Reading a predicted interface: a minibinder against an Mrr domain protein

The target is a restriction endonuclease type IV Mrr domain-containing protein from Paenibacillus, and the binder is a 93-residue minibinder.

Target sequence: MKETLKIGLYHRYKKEQGEDKDEGSLEFEAFVAEMMEAVRGGRTYVTRASRNYGIDIEEHTDHGLYLGLAVCADDRNPVDYGPIAVVHSQMVKRGAVGGYVATTGEFTAGAYQYADELNIELYNGDRLVELWVGSEAAEEEERTEFSPAT
Starting design: SRRIIRRALRRGIRFIKRLLKKSKNRRVRRLYRRIIRLLRSVIKMDSPEFESTAEAVHKKVLSIGFAASSVAKAGLPDGDEILAAKIERILDS

Folding the sequences together gives this model.
Amino acid sequence: MKETLKIGLYHRYKKEQGEDKDEGSLEFEAFVAEMMEAVRGGRTYVTRASRNYGIDIEEHTDHGLYLGLAVCADDRNPVDYGPIAVVHSQMVKRGAVGGYVATTGEFTAGAYQYADELNIELYNGDRLVELWVGSEAAEEEERTEFSPAT
Amino acid sequence: SRRIIRRALRRGIRFIKRLLKKSKNRRVRRLYRRIIRLLRSVIKMDSPEFESTAEAVHKKVLSIGFAASSVAKAGLPDGDEILAAKIERILDS
Repeated sequence: MKETLKIGLYHRYKKEQGEDKDEGSLEFEAFVAEMMEAVRGGRTYVTRASRNYGIDIEEHTDHGLYLGLAVCADDRNPVDYGPIAVVHSQMVKRGAVGGYVATTGEFTAGAYQYADELNIELYNGDRLVELWVGSEAAEEEERTEFSPAT
Repeated sequence: SRRIIRRALRRGIRFIKRLLKKSKNRRVRRLYRRIIRLLRSVIKMDSPEFESTAEAVHKKVLSIGFAASSVAKAGLPDGDEILAAKIERILDS
């Protein structure tokens, strides 16, 4: 029996249901989740942050749970430690092995210092582009190694 | 490699097209078409500046995606005008 959750936790598989409630707001988070899934493997689920204690992305891997959060910001308003504290508190509560915060802008020096000891990766704009390109490379390697596409 | 970067740029086009399909505002739609044209032109580049140009355009796509998500979540009555202004600044930067 397939135990597919058809509500917010499996939103990437239920876009038609989520489109009525999550009109466009999750397209970017799903894009980031797809990149992470391609690079780390495992299975990712996009959730509404308001219904998941601030978490946008849950990533389940053979090495454990990762928790992710995407923050809209620009270069004039760098991300401080607040979103990182949200990820950290949920990692502790759920026993996650790691976490990340992604933004198209930048983080403050304080944010980098805060995250350094917490096993939380910070993806600024440059690193996010590197993740994006890397996800394409990882998908190509997977296809050419054991891919049924041949 | 440049082949992988071009694949990423093509995925960026598909992503913006999804945003375009959901948009009803003509100014926002025109700006989405503008970034799609930019992506297509960068895919065709064969110059030493390709990688840095692709990186800059990838950042613009991500910033546009973030802006669209942020405006949609805010639900403001003038959201489309706000989004169009944000996209214009991103494309002009």

Everything here about structure and binding is computed: a prediction model's reasonable guesses, not laboratory measurements.

The binder lays two helices, 1 and 3, on the target. The middle of the target's site is greasy, with F28, F31, L128, V129 and W132. Acidic residues surround it: E27, E29, E34, D126, E136, E139 and E140. To one side lies a mixed patch of A70, V71, C72, T103 and T104. In the starting design, the binder's F15, L62 and F66 cover nonpolar surface, while R3, R7, R11, R18, K22, K59 and K73 pair with acids. Each step below edits the best design so far, the incumbent.

1. What do K59->A + K73->M + R89->Q do, two edits on helix 3 and one on helix 4?
Result: the variant is predicted to bind far more weakly, and the incumbent stays. In the incumbent, K59 forms a salt bridge with the target's D126, and K73 forms one with E29 while touching S25. R89 merely sits near the target's R76, a like charge. The variant has no reliable predicted interface to compare. Losing positive charge opposite acids may contribute, but the three edits can't be separated.

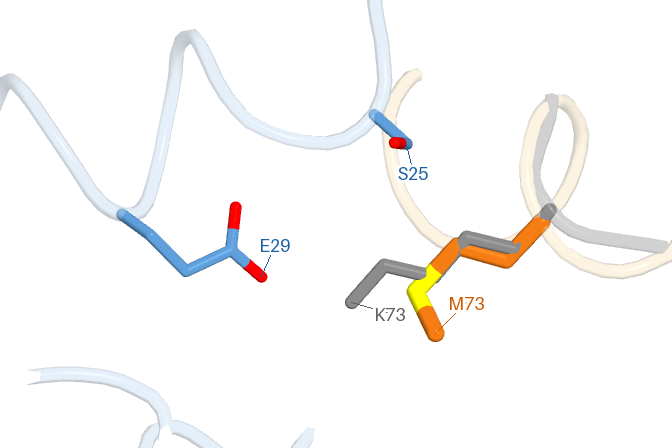
K73->M with the target's S25 and E29, laid onto the earlier pose; old side chain gray, new one orange, target residues blue. These views use one predicted model apiece and draw its polar contacts as dashes; some don't hold up in repeat predictions, and the text doesn't count them.

2. What do I4->R + K59->A + F66->D do, one edit on helix 1 and two on helix 3?
Result: this trio is also predicted to bind far more weakly, so the incumbent is unchanged. I4 rests on the target's E136, A137 and E140, K59 pairs with D126, and F66 covers F28, A70, V71, C72, T103 and T104. No dependable new contacts are predicted. A negative charge at 66 probably suits that largely uncharged patch poorly, though the blame can't be assigned to one edit.

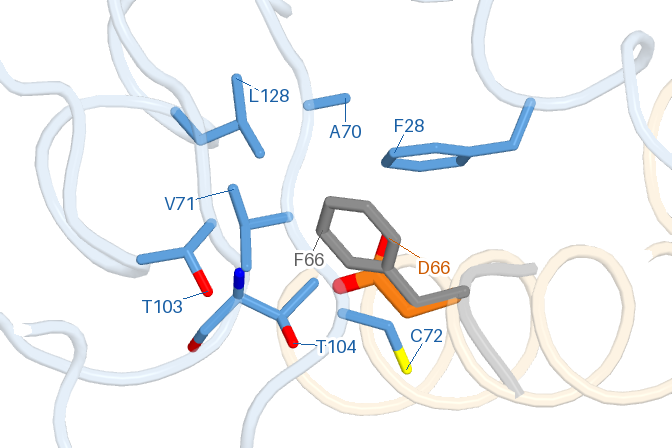
F66->D, laid onto the earlier pose, with the target's F28, V71, C72 and T104 among the residues drawn.

3. What does F66->Y do, adding a hydroxyl to the ring on helix 3?
Result: predicted binding is about the same, and the incumbent keeps F66. Y66 still packs against the target's F28, V71, C72 and T104 and gains a hydrogen bond to the backbone of C72. It gives up contact with A70 and T103. The gain and the loss may roughly cancel.

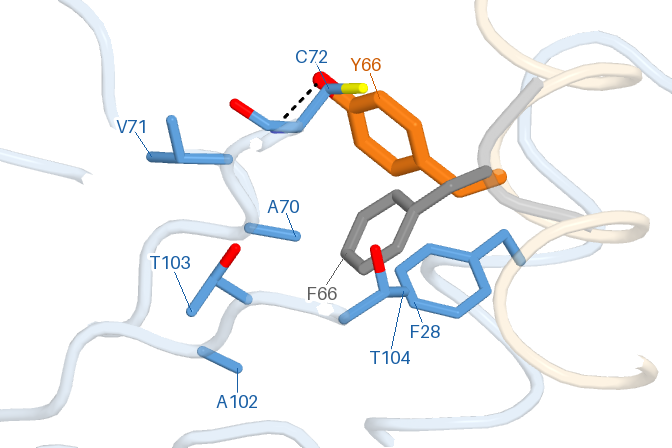
F66->Y beside the target's F28, V71, C72 and T104.

4. What does F66->I do, swapping the ring for a smaller, branched side chain?
Result: the variant is predicted to bind more tightly and becomes the incumbent, carrying I66. The contacts don't explain why. I66 keeps the target's F28, V71, C72 and T103 but loses A70 and T104, and the binder's S69 no longer packs against S25. A shorter contact list can evidently accompany a better prediction.

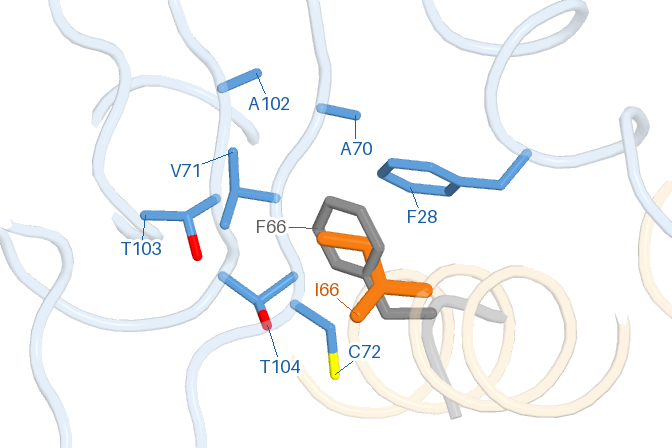
F66->I beside the target's F28, V71, C72 and T103.

5. What do I4->Y + L62->S + G65->M do, one edit on helix 1 and two on helix 3?
Result: predicted binding is far weaker, and the incumbent stays. L62 had been nestled among the target's F28, F31, L128, V129 and W132. I4 lay against E136, A137 and E140, and G65 only grazed F28. The variant's interface can't be read with confidence. Small, polar serine is a likely poor replacement in such greasy surroundings, but the other two edits may matter too.

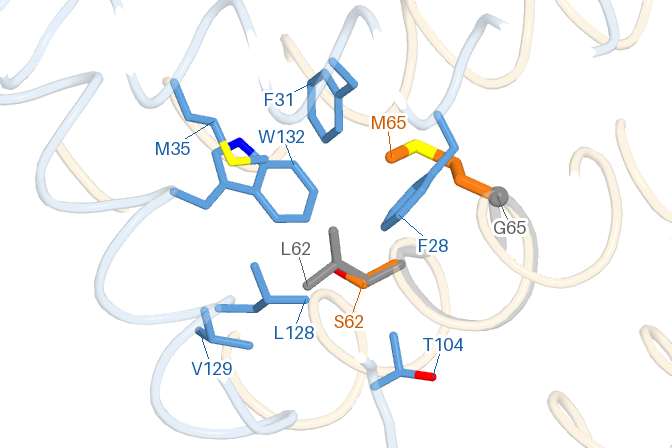
L62->S + G65->M, laid onto the earlier pose, with the target's F28, F31, L128 and W132 among the residues drawn.

6. What do R11->E + F15->R + L19->T do, all along helix 1?
Result: the variant is predicted to bind far more weakly and is dropped. R11 forms salt bridges with the target's E34, E136 and E139 and packs on F31. F15 covers E27, F28 and F31, and L19 leans on E27. The model offers no trustworthy replacement contacts. Glutamate at 11 would put negative charge near three acids, a plausible source of repulsion, but the step doesn't isolate it.

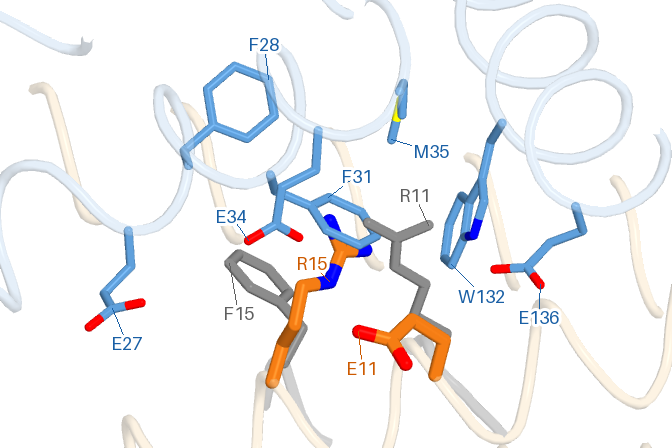
R11->E + F15->R, laid onto the earlier pose, with the target's F28, F31, E34 and E136 among the residues drawn.

7. What do G12->V + E55->G + K59->L do, one edit on helix 1 and two on helix 3?
Result: binding is predicted to be far weaker, leaving the incumbent in place. G12 had only brushed the target's W132. E55 sat near D126, a like charge, so removing it might have been expected to help. K59 had paired with that same D126, and leucine can't replace its charge. That loss may weigh here, though G12->V could equally be involved, and the new interface is too uncertain to tell.

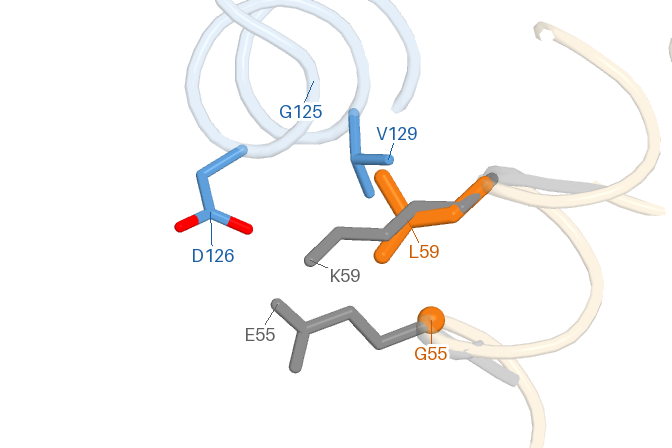
E55->G + K59->L, laid onto the earlier pose, with the target's G125, D126 and V129.

8. What does H58->M do, replacing a polar ring on helix 3 with a flexible, nonpolar chain?
Result: the variant is predicted to bind more tightly and becomes the incumbent, now with I66 and M58. H58 packed on the target's V129 and W132; M58 keeps both and adds V133. Elsewhere, L62 loses F28, and S69 loses a hydrogen bond to the backbone of S25. A nonpolar side chain probably suits this nonpolar surface better.

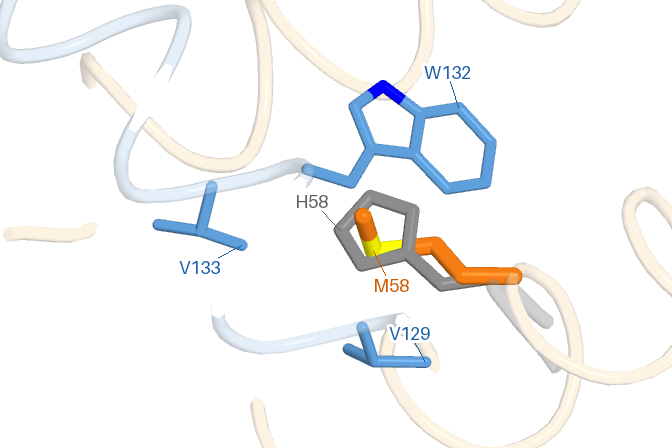
H58->M beside the target's V129, W132 and V133.

9. What do A8->L + F15->Y + L62->F do, two edits on helix 1 and one on helix 3?
Result: predicted binding is far weaker, and the incumbent stays. A8 packs on the target's W132 and also bonds to it through the binder's own backbone. F15 covers E27, F28 and F31, while L62 sits against F31, L128 and W132. No confident interface survives to inspect. Extra bulk at 8 and 62 may be hard to fit, but which edit does the harm is unknown.

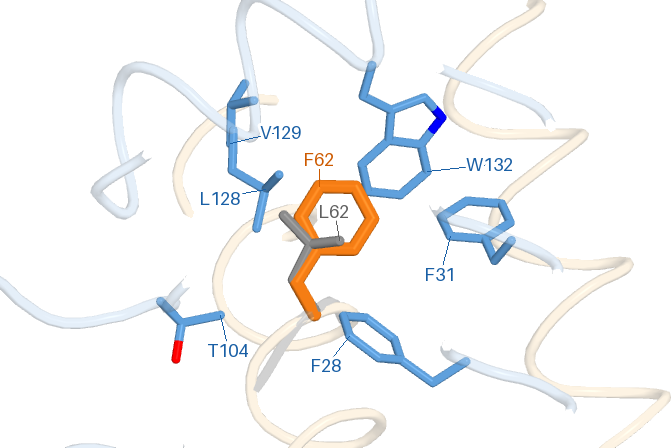
L62->F, laid onto the earlier pose, with the target's F31, L128 and W132 among the residues drawn.

10. What do R7->M + I66->M + K73->D do, one edit on helix 1 and two on helix 3?
Result: the variant is predicted to bind about equally well, so none of the three is kept. M7 gives up salt bridges with the target's E136 and E140, but also R7's closeness to R143, a like charge. M66 adds V71 to its contacts. D73 swaps salt bridges with E29 and D56 for one with R48. K59 loses V129, and S63 loses T104. These gains and losses may offset one another.

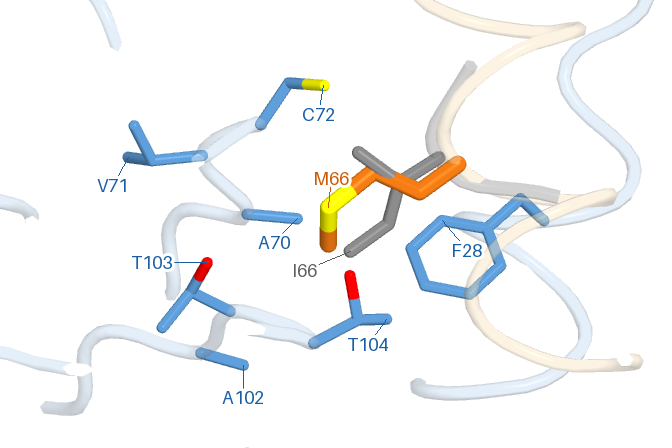
I66->M beside the target's F28, V71, C72, T103 and T104.

11. What do A56->S + K59->R + I66->Q do, all on helix 3?
Result: the trio is predicted to bind more tightly and becomes the incumbent, with S56, R59 and Q66 joining M58. Position 56 has no steady target contact before or after. R59 keeps the salt bridge with the target's D126 and adds contact with G125. Q66 loses T103 but hydrogen-bonds to T104 and to the backbones of V71 and T104. L62 regains F28, while S63 loses T104. The new polar contacts at 66 may help, but credit can't be divided.

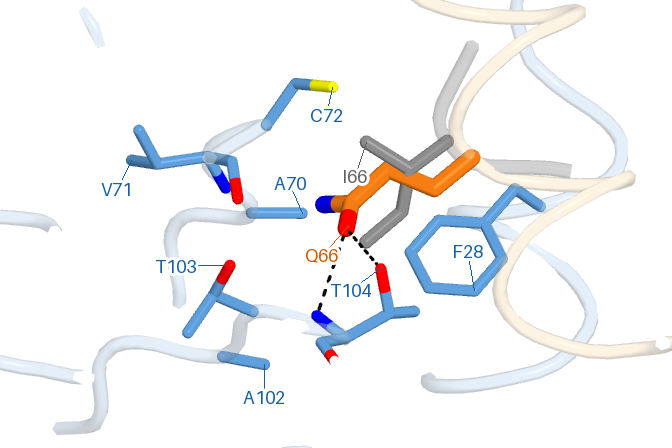
I66->Q beside the target's F28, V71, C72 and T104.

12. What does R11->K do, keeping the positive charge on helix 1?
Result: predicted binding is about the same, and R11 stays. K11 still packs on the target's F31 and pairs with E136. It gains a salt bridge with E139 but loses the one with E34 and a hydrogen bond to S135. Retaining the charge may be what matters most here.

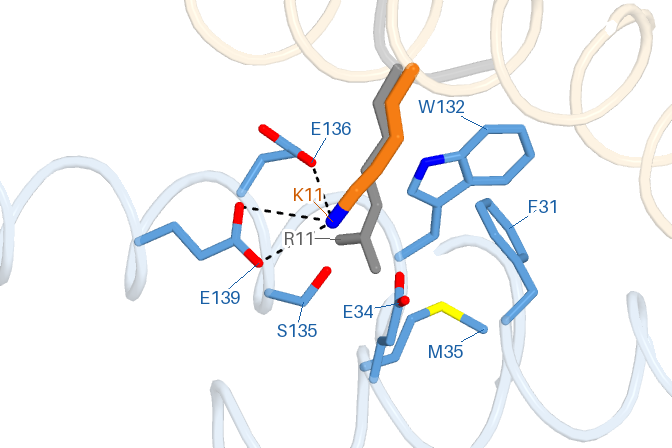
R11->K with the target's F31, E34, S135, E136 and E139 among the residues drawn.

13. What does R3->E do, reversing a charge near the start of helix 1?
Result: the variant is predicted to bind about as well as the incumbent, which keeps R3. The salt bridge with the target's E140 disappears, E3 makes no steady contact, and R11 stops packing on E136. This charge pair seems to add little to the prediction.

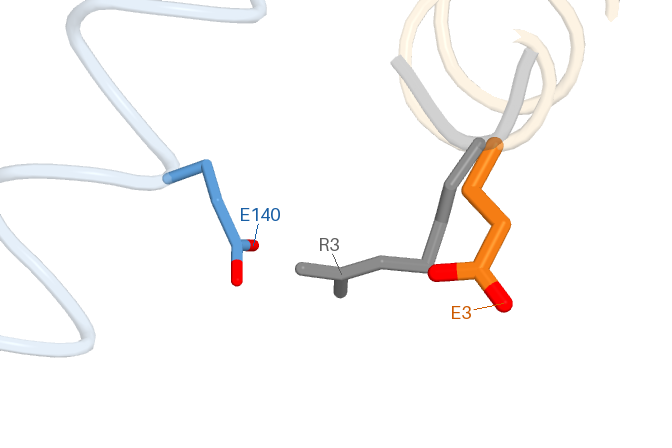
R3->E near the target's E140.

14. What does K22->S do, shortening a charged side chain on helix 1?
Result: no clear change in binding is predicted, and K22 stays. K22 had a hydrogen bond to the target's Y10, contact with E23 and a salt bridge with E27. S22 only skims G24. Despite its several contacts, the lysine appears dispensable in the prediction.

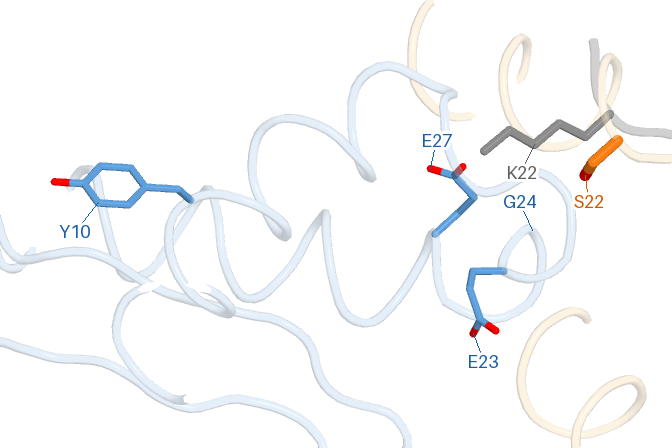
K22->S with the target's Y10, E23, G24 and E27.

15. What does F15->W do, enlarging an aromatic side chain on helix 1?
Result: predicted binding is roughly level, so F15 remains. W15 still covers the target's F28 and F31 but leaves E27. Nearby, S69 gains hydrogen bonds to the backbones of E27 and F28, and K73 touches S25. In exchange, A8 loses its backbone bond to W132, R11 its bond to S135, and R18 its contact with E27. Either aromatic ring seems to suit the greasy surface.

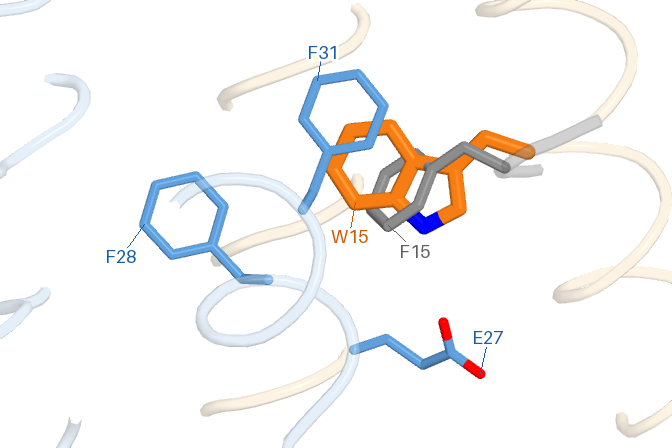
F15->W beside the target's E27, F28 and F31.

16. What does R3->N do, replacing the charge with a smaller polar group?
Result: binding is again predicted to be about the same, and the incumbent keeps R3. N3 loses the salt bridge with the target's E140 and finds no steady partner. R11 no longer packs on E136, and K22 ends up near the target's K14, a like charge. As with glutamate, losing the pair with E140 hardly shifts the prediction.

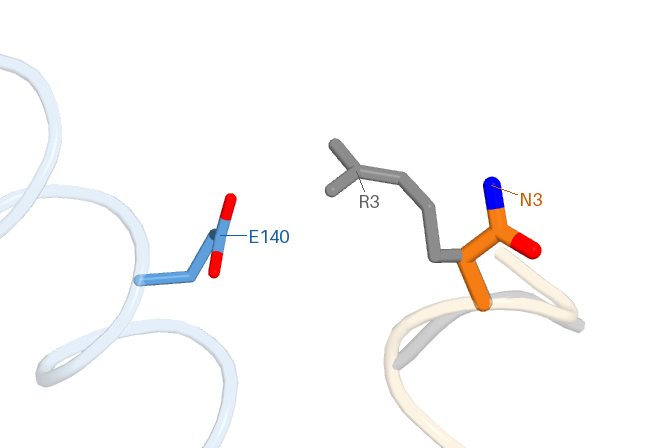
R3->N near the target's E140.

The best design overall is therefore the one from step 11, with A56->S, H58->M, K59->R and F66->Q relative to the start. It is predicted to bind far more tightly than the starting design.

Final design: SRRIIRRALRRGIRFIKRLLKKSKNRRVRRLYRRIIRLLRSVIKMDSPEFESTAESVMRKVLSIGQAASSVAKAGLPDGDEILAAKIERILDS

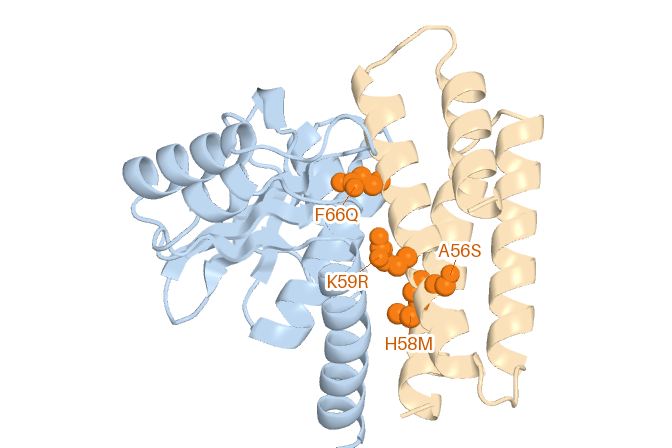
The whole final complex, target pale blue and binder pale orange, with the side chains that differ from the start as orange spheres.

What this target wants from a binder

The predictions favor a nonpolar core facing the target's F28, F31, L128, V129 and W132. Position 58 gives the clearest lesson, because it was tested alone: methionine is favored over histidine. Position 15 accepts phenylalanine or tryptophan. Leucine is the safe choice at 62, since serine and phenylalanine there both appeared only in failing trios. Alanine at 8 and isoleucine at 4 are also best left alone, with the same caution.

Position 66 faces a mixed patch, so it need not be aromatic. Isoleucine is favored over phenylalanine, and glutamine did well alongside two other edits. Aspartate appeared only in a failing trio.

Around the core, positive charge matters at some positions more than others. Arginine or lysine works at 11, near E34, E136 and E139. At 59, opposite D126, both positive residues appear in well-predicted designs, while every uncharged replacement came in a trio that failed. Positions 3 and 22 look tolerant, and changes at 7 and 73 were absorbed together.

The predictions advise against putting charge into the greasy center, removing the positive charge at 59, or reversing it at 11, though those warnings rest on combined edits. They also caution against counting contacts: several salt bridges could go without a clear cost.